Client: What is the target?

Consultant: It is PurS from Alphaproteobacteria, a subunit of the purine biosynthesis enzyme phosphoribosylformylglycinamidine synthase. The site covers a helix, the C-terminal strand beside it and nearby loops.

Client: The target sequence is: MNYKIEICVKLKNDVLDPQGKAIQKAAYSMGLKNISEINQGKFFEIVIRNANNLDKAKKLASELADKLLVNKIIENYEIASVKKI

The starting antibody Fv is: VH: EVQLVESGGGLVQPGGSLRLSCVASGLSLEDAAASWVRQAPGKGLEWVSAIRAYRDSTYYSDSVKGRFTISRDSSMNTLYLQMDSLRVEDTAVYFCARFGWEETEDELTLIRGFAYWGQGTLVTVSS VL: QSVVTQPPSVSAAPGQKVTISCSGGSFNIGRNYVSWYQQLPGTAPKLLIYDNNKRPSGIPDRFSGSKSGTSATLDITGLQTGDEADYYCGTYDSSTDGWVFGGGTKLTVL

Folding the sequences together gives this model.
Amino acid sequence: MNYKIEICVKLKNDVLDPQGKAIQKAAYSMGLKNISEINQGKFFEIVIRNANNLDKAKKLASELADKLLVNKIIENYEIASVKKI
Amino acid sequence: EVQLVESGGGLVQPGGSLRLSCVASGLSLEDAAASWVRQAPGKGLEWVSAIRAYRDSTYYSDSVKGRFTISRDSSMNTLYLQMDSLRVEDTAVYFCARFGWEETEDELTLIRGFAYWGQGTLVTVSS
Amino acid sequence: QSVVTQPPSVSAAPGQKVTISCSGGSFNIGRNYVSWYQQLPGTAPKLLIYDNNKRPSGIPDRFSGSKSGTSATLDITGLQTGDEADYYCGTYDSSTDGWVFGGGTKLTVL
């Protein structure tokens, strides 16, 4: 069975986000002066084929995130959903 | 079905140590955030410590940093709280709590809140 | 004293509506999901609302949540005497990397 998995990845709170700061500065320059902060992250939609069930698909997604999607020094991740497709 | 059972509470003198355990059944403690939450007699809920899903990243309230250590043993499906240098103000009921999953036939969705709670274990710190 | 505040008490008659507020800041309620908990006397807390406005299975729809800016609210309609309890909001605080509960609100059903 095939599953779609949503994974959110964000920088740890104590890690600098220079791209978010650059976007905030650009927004301020465009006149959007009430935006005090912009922080960005990564979002992954993953299709897993031939998993046995929702829990197995979730476990495979966590292994993928740990090994490839997430820099464990500077980032945290969260599996938000697992959906049979 | 799903059950969280705390143990290890008791009477201890200031400066002493206790180790709390929370044994889970019907769910894994690895796949969602798990936490200790305490409630002093007649007071509100106070978050104490948490451990992230899938990782050994740990978090502590300022009131317990350096004195308490949270850990998880996935093979025993057990959450621990090692409490050292105990103070009178640590007197409380200590709950084990964790995030949950909404499940339908075709979907799991993370619940970003403490969906499961134990009944608590009392820690009394008194001379 | 919590950085997330709630009124210490609220009251209303059976059948009426009550609103419980939860006020915080940009590093907690402002950027993180809010959850709500009911604690009946002598029991463990029970999750009522998660992700600001979602009900877990088994929670009746007379409980609803919302969030705007750095504030959240829990609405309870059709009040019953069994709703008399303490209510807490909770959220993650990005500035401390920790969880925080509101100070709690005692609901009295008159």

Consultant: Numbering is sequential along each chain. H: and L: mark the antibody's heavy and light chains, and unprefixed residues are the target's. All structures and binding effects here are computed, not measured in a laboratory. Each trial is compared with the parent sequence, the best design so far.

Client: What does H:leucine 110 to asparagine do?

Consultant: Predicted affinity falls. In CDR-H3, H:Leu110 lies against Glu78 and Ala80 and forms a backbone hydrogen bond with Ala80. The variant has no reliable pose, but a small polar amide probably covers this strand poorly.

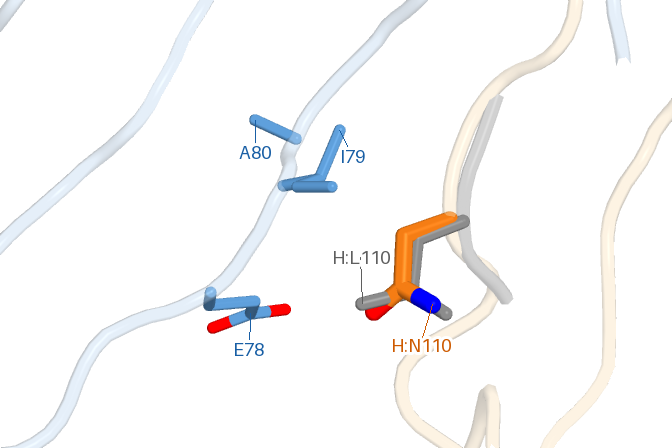
H:Leucine 110 to asparagine near Glu78, Ile79 and Ala80, with the old side chain gray, the new one orange and target residues blue. Throughout, dashed lines are the polar contacts of just the one model drawn; the text follows the consensus of the predictions, so the two can differ.

Client: What about H:aspartate 106 to glycine, H:glutamate 107 to aspartate and H:arginine 112 to phenylalanine together?

Consultant: The variant is predicted to bind worse. In the parent sequence, H:Asp106 pairs its backbone with Lys84, H:Glu107 rests on Lys83, and H:Arg112 makes a salt bridge with Glu78. Phenylalanine cannot keep that bridge and glycine may loosen CDR-H3, but the new pose is uncertain and no substitution is isolated.

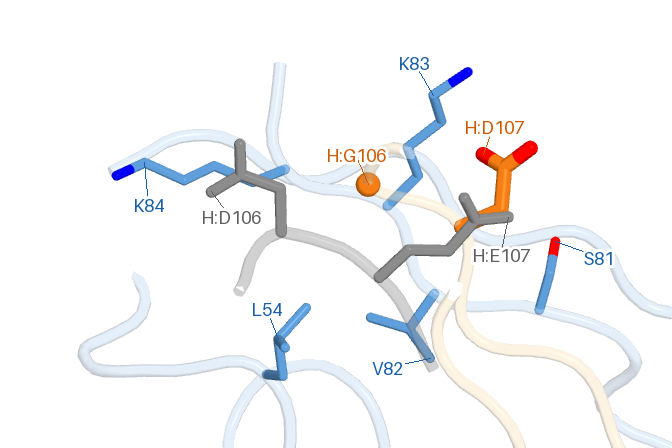
H:Aspartate 106 to glycine and H:glutamate 107 to aspartate, overlaid on the earlier pose near Val82, Lys83 and Lys84.

Client: And H:leucine 108 to phenylalanine?

Consultant: Computed binding goes down. H:Leu108 touches Leu54 and Lys58 on the helix while its backbone bonds to Val82. Phenylalanine is also hydrophobic, and without a dependable pose the contacts leave the loss unexplained.

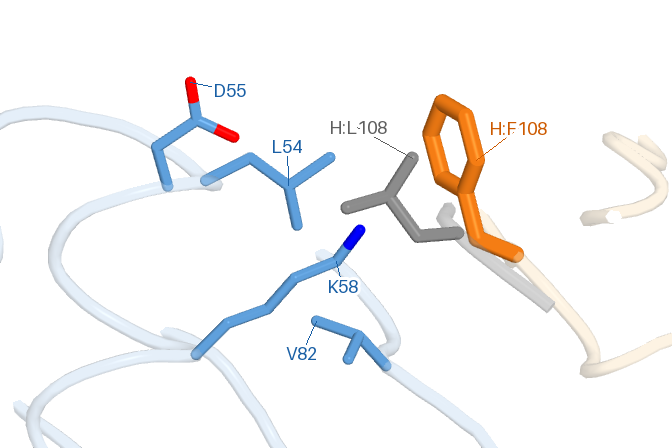
H:Leucine 108 to phenylalanine near Leu54, Lys58 and Val82.

Client: How does H:arginine 55 to glutamine fare?

Consultant: Predicted affinity rises, so this becomes the parent sequence. The CDR-H2 arginine bridges to Asp66 and leans on Lys72 and Tyr77. Glutamine keeps only the Tyr77 packing but adds a hydrogen bond to that residue's backbone, and H:Ser57 gains one to Asn76. The shorter, neutral amide seems to suit the strand, even though H:Asp31 now sits close to the like-charged Asp55.

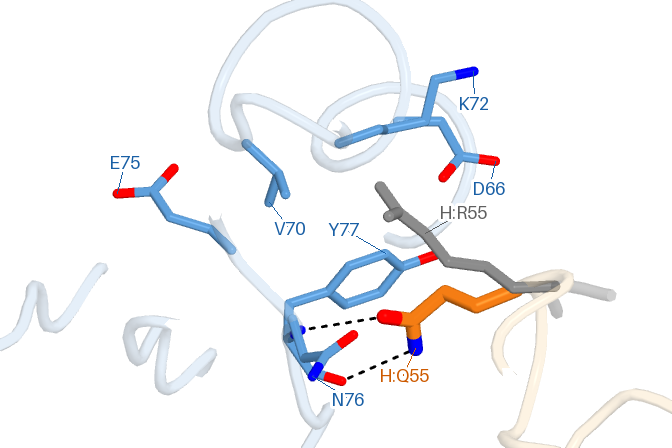
H:Arginine 55 to glutamine near Asp66, Lys72, Asn76 and Tyr77.

Client: What of H:tyrosine 54 to tryptophan, H:glutamine 55 to glutamate and H:threonine 104 to methionine?

Consultant: The combination is predicted to be deleterious. Tryptophan keeps the tyrosine's contacts with Ser62, Tyr77 and Ile79 and adds Lys58. Glutamate, however, cannot donate the hydrogen bond to the Tyr77 backbone, a plausible cost even though H:Arg52 picks it up. Position H:104 loses its faint touch on Leu54, H:Ser57 releases Asn76, and H:Leu108 leaves Lys58.

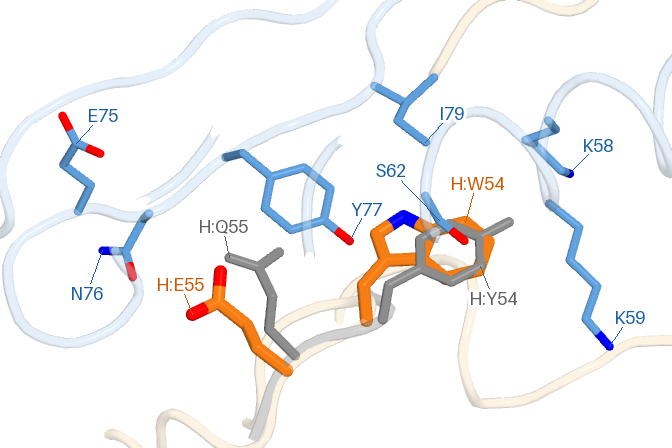
H:Tyrosine 54 to tryptophan and H:glutamine 55 to glutamate near Lys58, Ser62, Tyr77 and Ile79.

Client: Suppose we take H:tyrosine 54 to valine, H:serine 57 to aspartate and H:arginine 112 to lysine?

Consultant: Computed binding goes down sharply. The original residues supply packing across helix and strand, a hydrogen bond to Asn76 and the Glu78 salt bridge, respectively. Valine may be too short to replace the ring, but with no trustworthy pose the blame cannot be assigned.

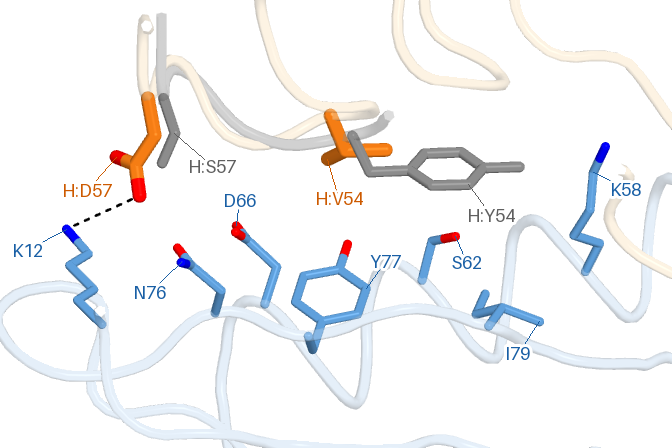
H:Tyrosine 54 to valine and H:serine 57 to aspartate near Ser62, Asn76, Tyr77 and Ile79.

Client: How about H:tyrosine 54 to tryptophan, H:aspartate 106 to asparagine and H:leucine 110 to phenylalanine?

Consultant: This variant is less likely to bind, by the model. Both CDR-H3 replacements keep their packing and backbone bonds. The tryptophan touches Lys58 and Ser62 but loses Tyr77 and Ile79, and H:Ser57 again releases Asn76. Both variants with H:Trp54 lose that bond, so the larger ring may displace CDR-H2, though it never appears alone.

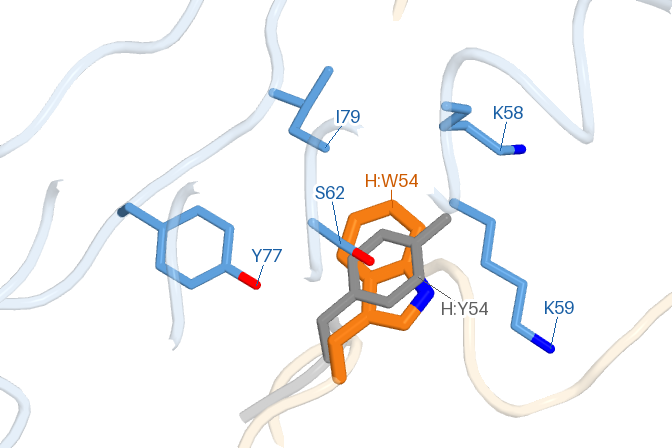
H:Tyrosine 54 to tryptophan near Lys58, Ser62, Tyr77 and Ile79.

Client: And H:serine 57 to aspartate, H:leucine 108 to tryptophan and H:arginine 112 to lysine?

Consultant: Predicted affinity rises, and all three enter the parent sequence. H:Asp57 keeps the Asn76 bond and adds a salt bridge to Lys12, while H:Arg52 and H:Gln55 also bond to Asn76. H:Trp108 retains Leu54 and Val82 and trades Lys58 for Tyr3 and Lys84, a reach phenylalanine may lack. H:Lys112 preserves the Glu78 bridge, though H:Glu107 leaves Lys83. The credit cannot be divided, but H:Asp57 and H:Lys112 also appear in the valine variant, which casts more suspicion on H:Val54.

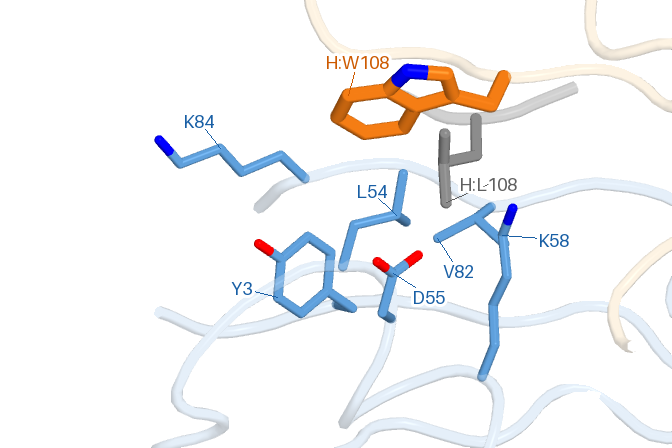
H:Leucine 108 to tryptophan near Tyr3, Leu54, Val82 and Lys84.

Client: What does H:threonine 109 to arginine do?

Consultant: It is predicted to be neutral and is not kept. Both residues only graze Ala80 and Ser81, so this CDR-H3 side chain probably points away from the strand.

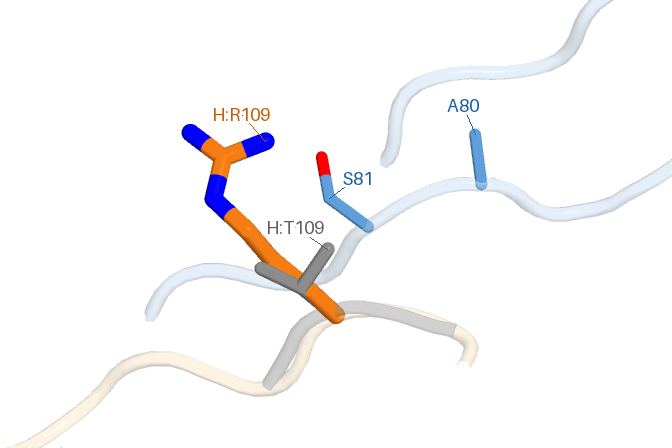
H:Threonine 109 to arginine near Ala80 and Ser81.

Client: And H:serine 28 to threonine?

Consultant: Computed binding goes up, and the substitution carries forward. The CDR-H1 serine has no lasting target contact, whereas threonine hydrogen-bonds to Asp55. Both have a hydroxyl, so the added methyl may help orient it toward the helix.

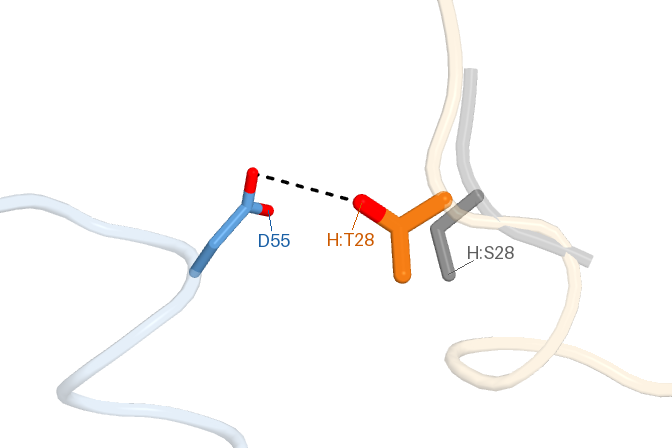
H:Serine 28 to threonine near Asp55.

Client: What about H:aspartate 57 to serine, L:tyrosine 92 to leucine and L:serine 94 to glycine?

Consultant: Together they are predicted to bind worse. Serine loses the Lys12 bridge and hardly reaches Asn76, H:Arg52 and H:Gln55 lose their Asn76 bonds, and H:Trp108 leaves Tyr3. In CDR-L3, L:Gly94 drops the backbone hydrogen bond to Asn13, and L:Leu92 loses a marginal contact there. The aspartate may organize the network around Asn76, although the light-chain substitutions could share the cost.

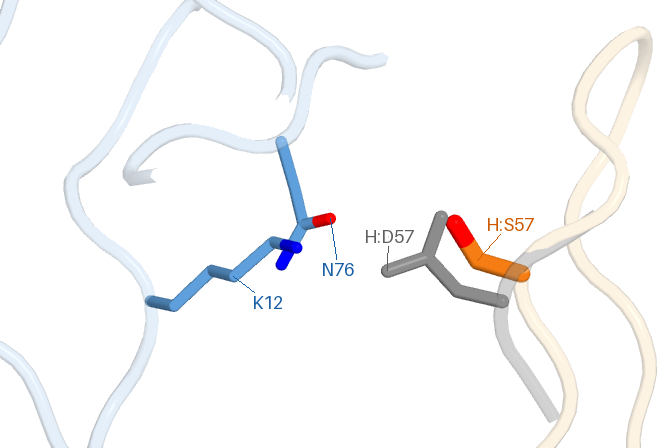
H:Aspartate 57 to serine near Lys12 and Asn76.

Client: How does H:threonine 109 to arginine fare now that H:Thr28 is present?

Consultant: Predicted affinity is again about unchanged, so threonine stays. Arginine still just brushes Ala80 and Ser81, with no acidic partner for its charge. H:Trp108 loses Tyr3 at no evident cost, suggesting that contact is dispensable.

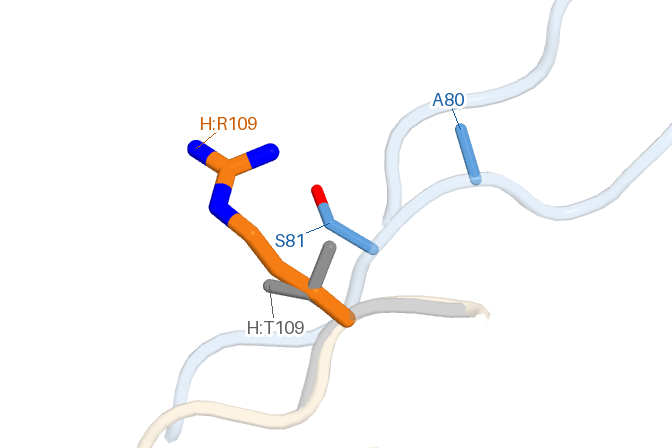
H:Threonine 109 to arginine beside Ala80 and Ser81.

Client: And H:lysine 112 to tryptophan?

Consultant: The model makes this variant less likely to bind. Tryptophan lies against Glu78 but cannot form lysine's salt bridge, and H:Leu110 loses its contact with Glu78. H:Arg52 takes over the bridge and L:Asp97 gains a hydrogen bond to Asn13, apparently without compensating. Position H:112 seems to need a positive charge.

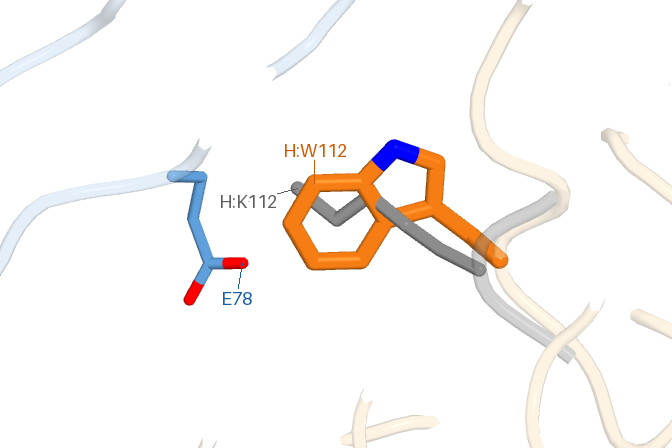
H:Lysine 112 to tryptophan near Glu78.

Client: What of L:tyrosine 92 to serine?

Consultant: Computed binding holds about level, and the parent sequence stays. Tyrosine only skims Asn13 and serine makes no stable contact, so the ring appears to add little.

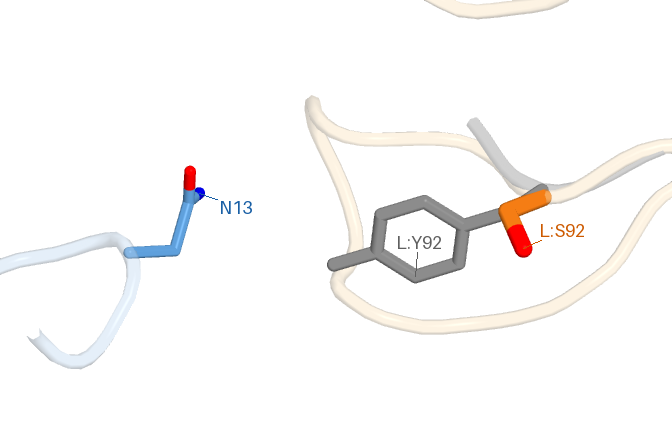
L:Tyrosine 92 to serine near Asn13.

Client: And H:glycine 113 to alanine?

Consultant: It is predicted to be neutral and is not adopted. Neither residue holds a contact with the target, and CDR-H3 seems to accommodate the methyl.

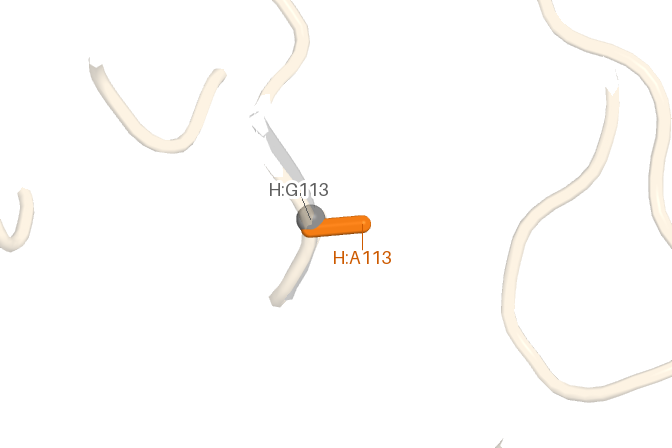
H:Glycine 113 to alanine, with no target residue near enough to draw.

Client: Which design is best overall?

Consultant: The one carrying H:Thr28, H:Gln55, H:Asp57, H:Trp108 and H:Lys112. It is predicted to bind far better than the start, with a confidently modelled interface.

Its sequence is: VH: EVQLVESGGGLVQPGGSLRLSCVASGLTLEDAAASWVRQAPGKGLEWVSAIRAYQDDTYYSDSVKGRFTISRDSSMNTLYLQMDSLRVEDTAVYFCARFGWEETEDEWTLIKGFAYWGQGTLVTVSS VL: QSVVTQPPSVSAAPGQKVTISCSGGSFNIGRNYVSWYQQLPGTAPKLLIYDNNKRPSGIPDRFSGSKSGTSATLDITGLQTGDEADYYCGTYDSSTDGWVFGGGTKLTVL

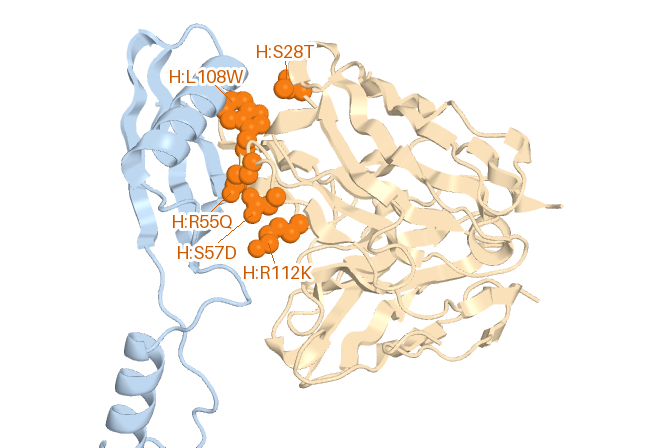
The final complex, with the target pale blue, the binder pale orange and side chains that differ from the start as orange spheres.

Client: So what does this target want from a binder?

Consultant: The predictions favor a CDR-H3 running along the target's strand, with backbone bonds from H:106, H:108 and H:110 to Lys84, Val82 and Ala80. They favor leucine at H:110, a positive side chain at H:112 facing Glu78, and tryptophan at H:108 in the combination tried. H:Tyr54 and H:Trp101 cover Lys58 and Ile79 between helix and strand.

Around this core, the favored groups are polar: a neutral amide at H:55 for Asn76 and the Tyr77 backbone, aspartate at H:57 for Lys12 and Asn76, and threonine at H:28 for Asp55. H:Glu30, H:Asp31 and L:Arg31 pair with Lys59, Lys58 and Glu37, while L:Ser94 holds Asn13.

The predictions argue against asparagine at H:110, phenylalanine at H:108 and aromatics at H:112. Less certainly, since these come only in combinations, they disfavor resizing H:Tyr54 or placing an acid at H:55. The substitutions tried alone at H:109, H:113 and L:92 make little predicted difference.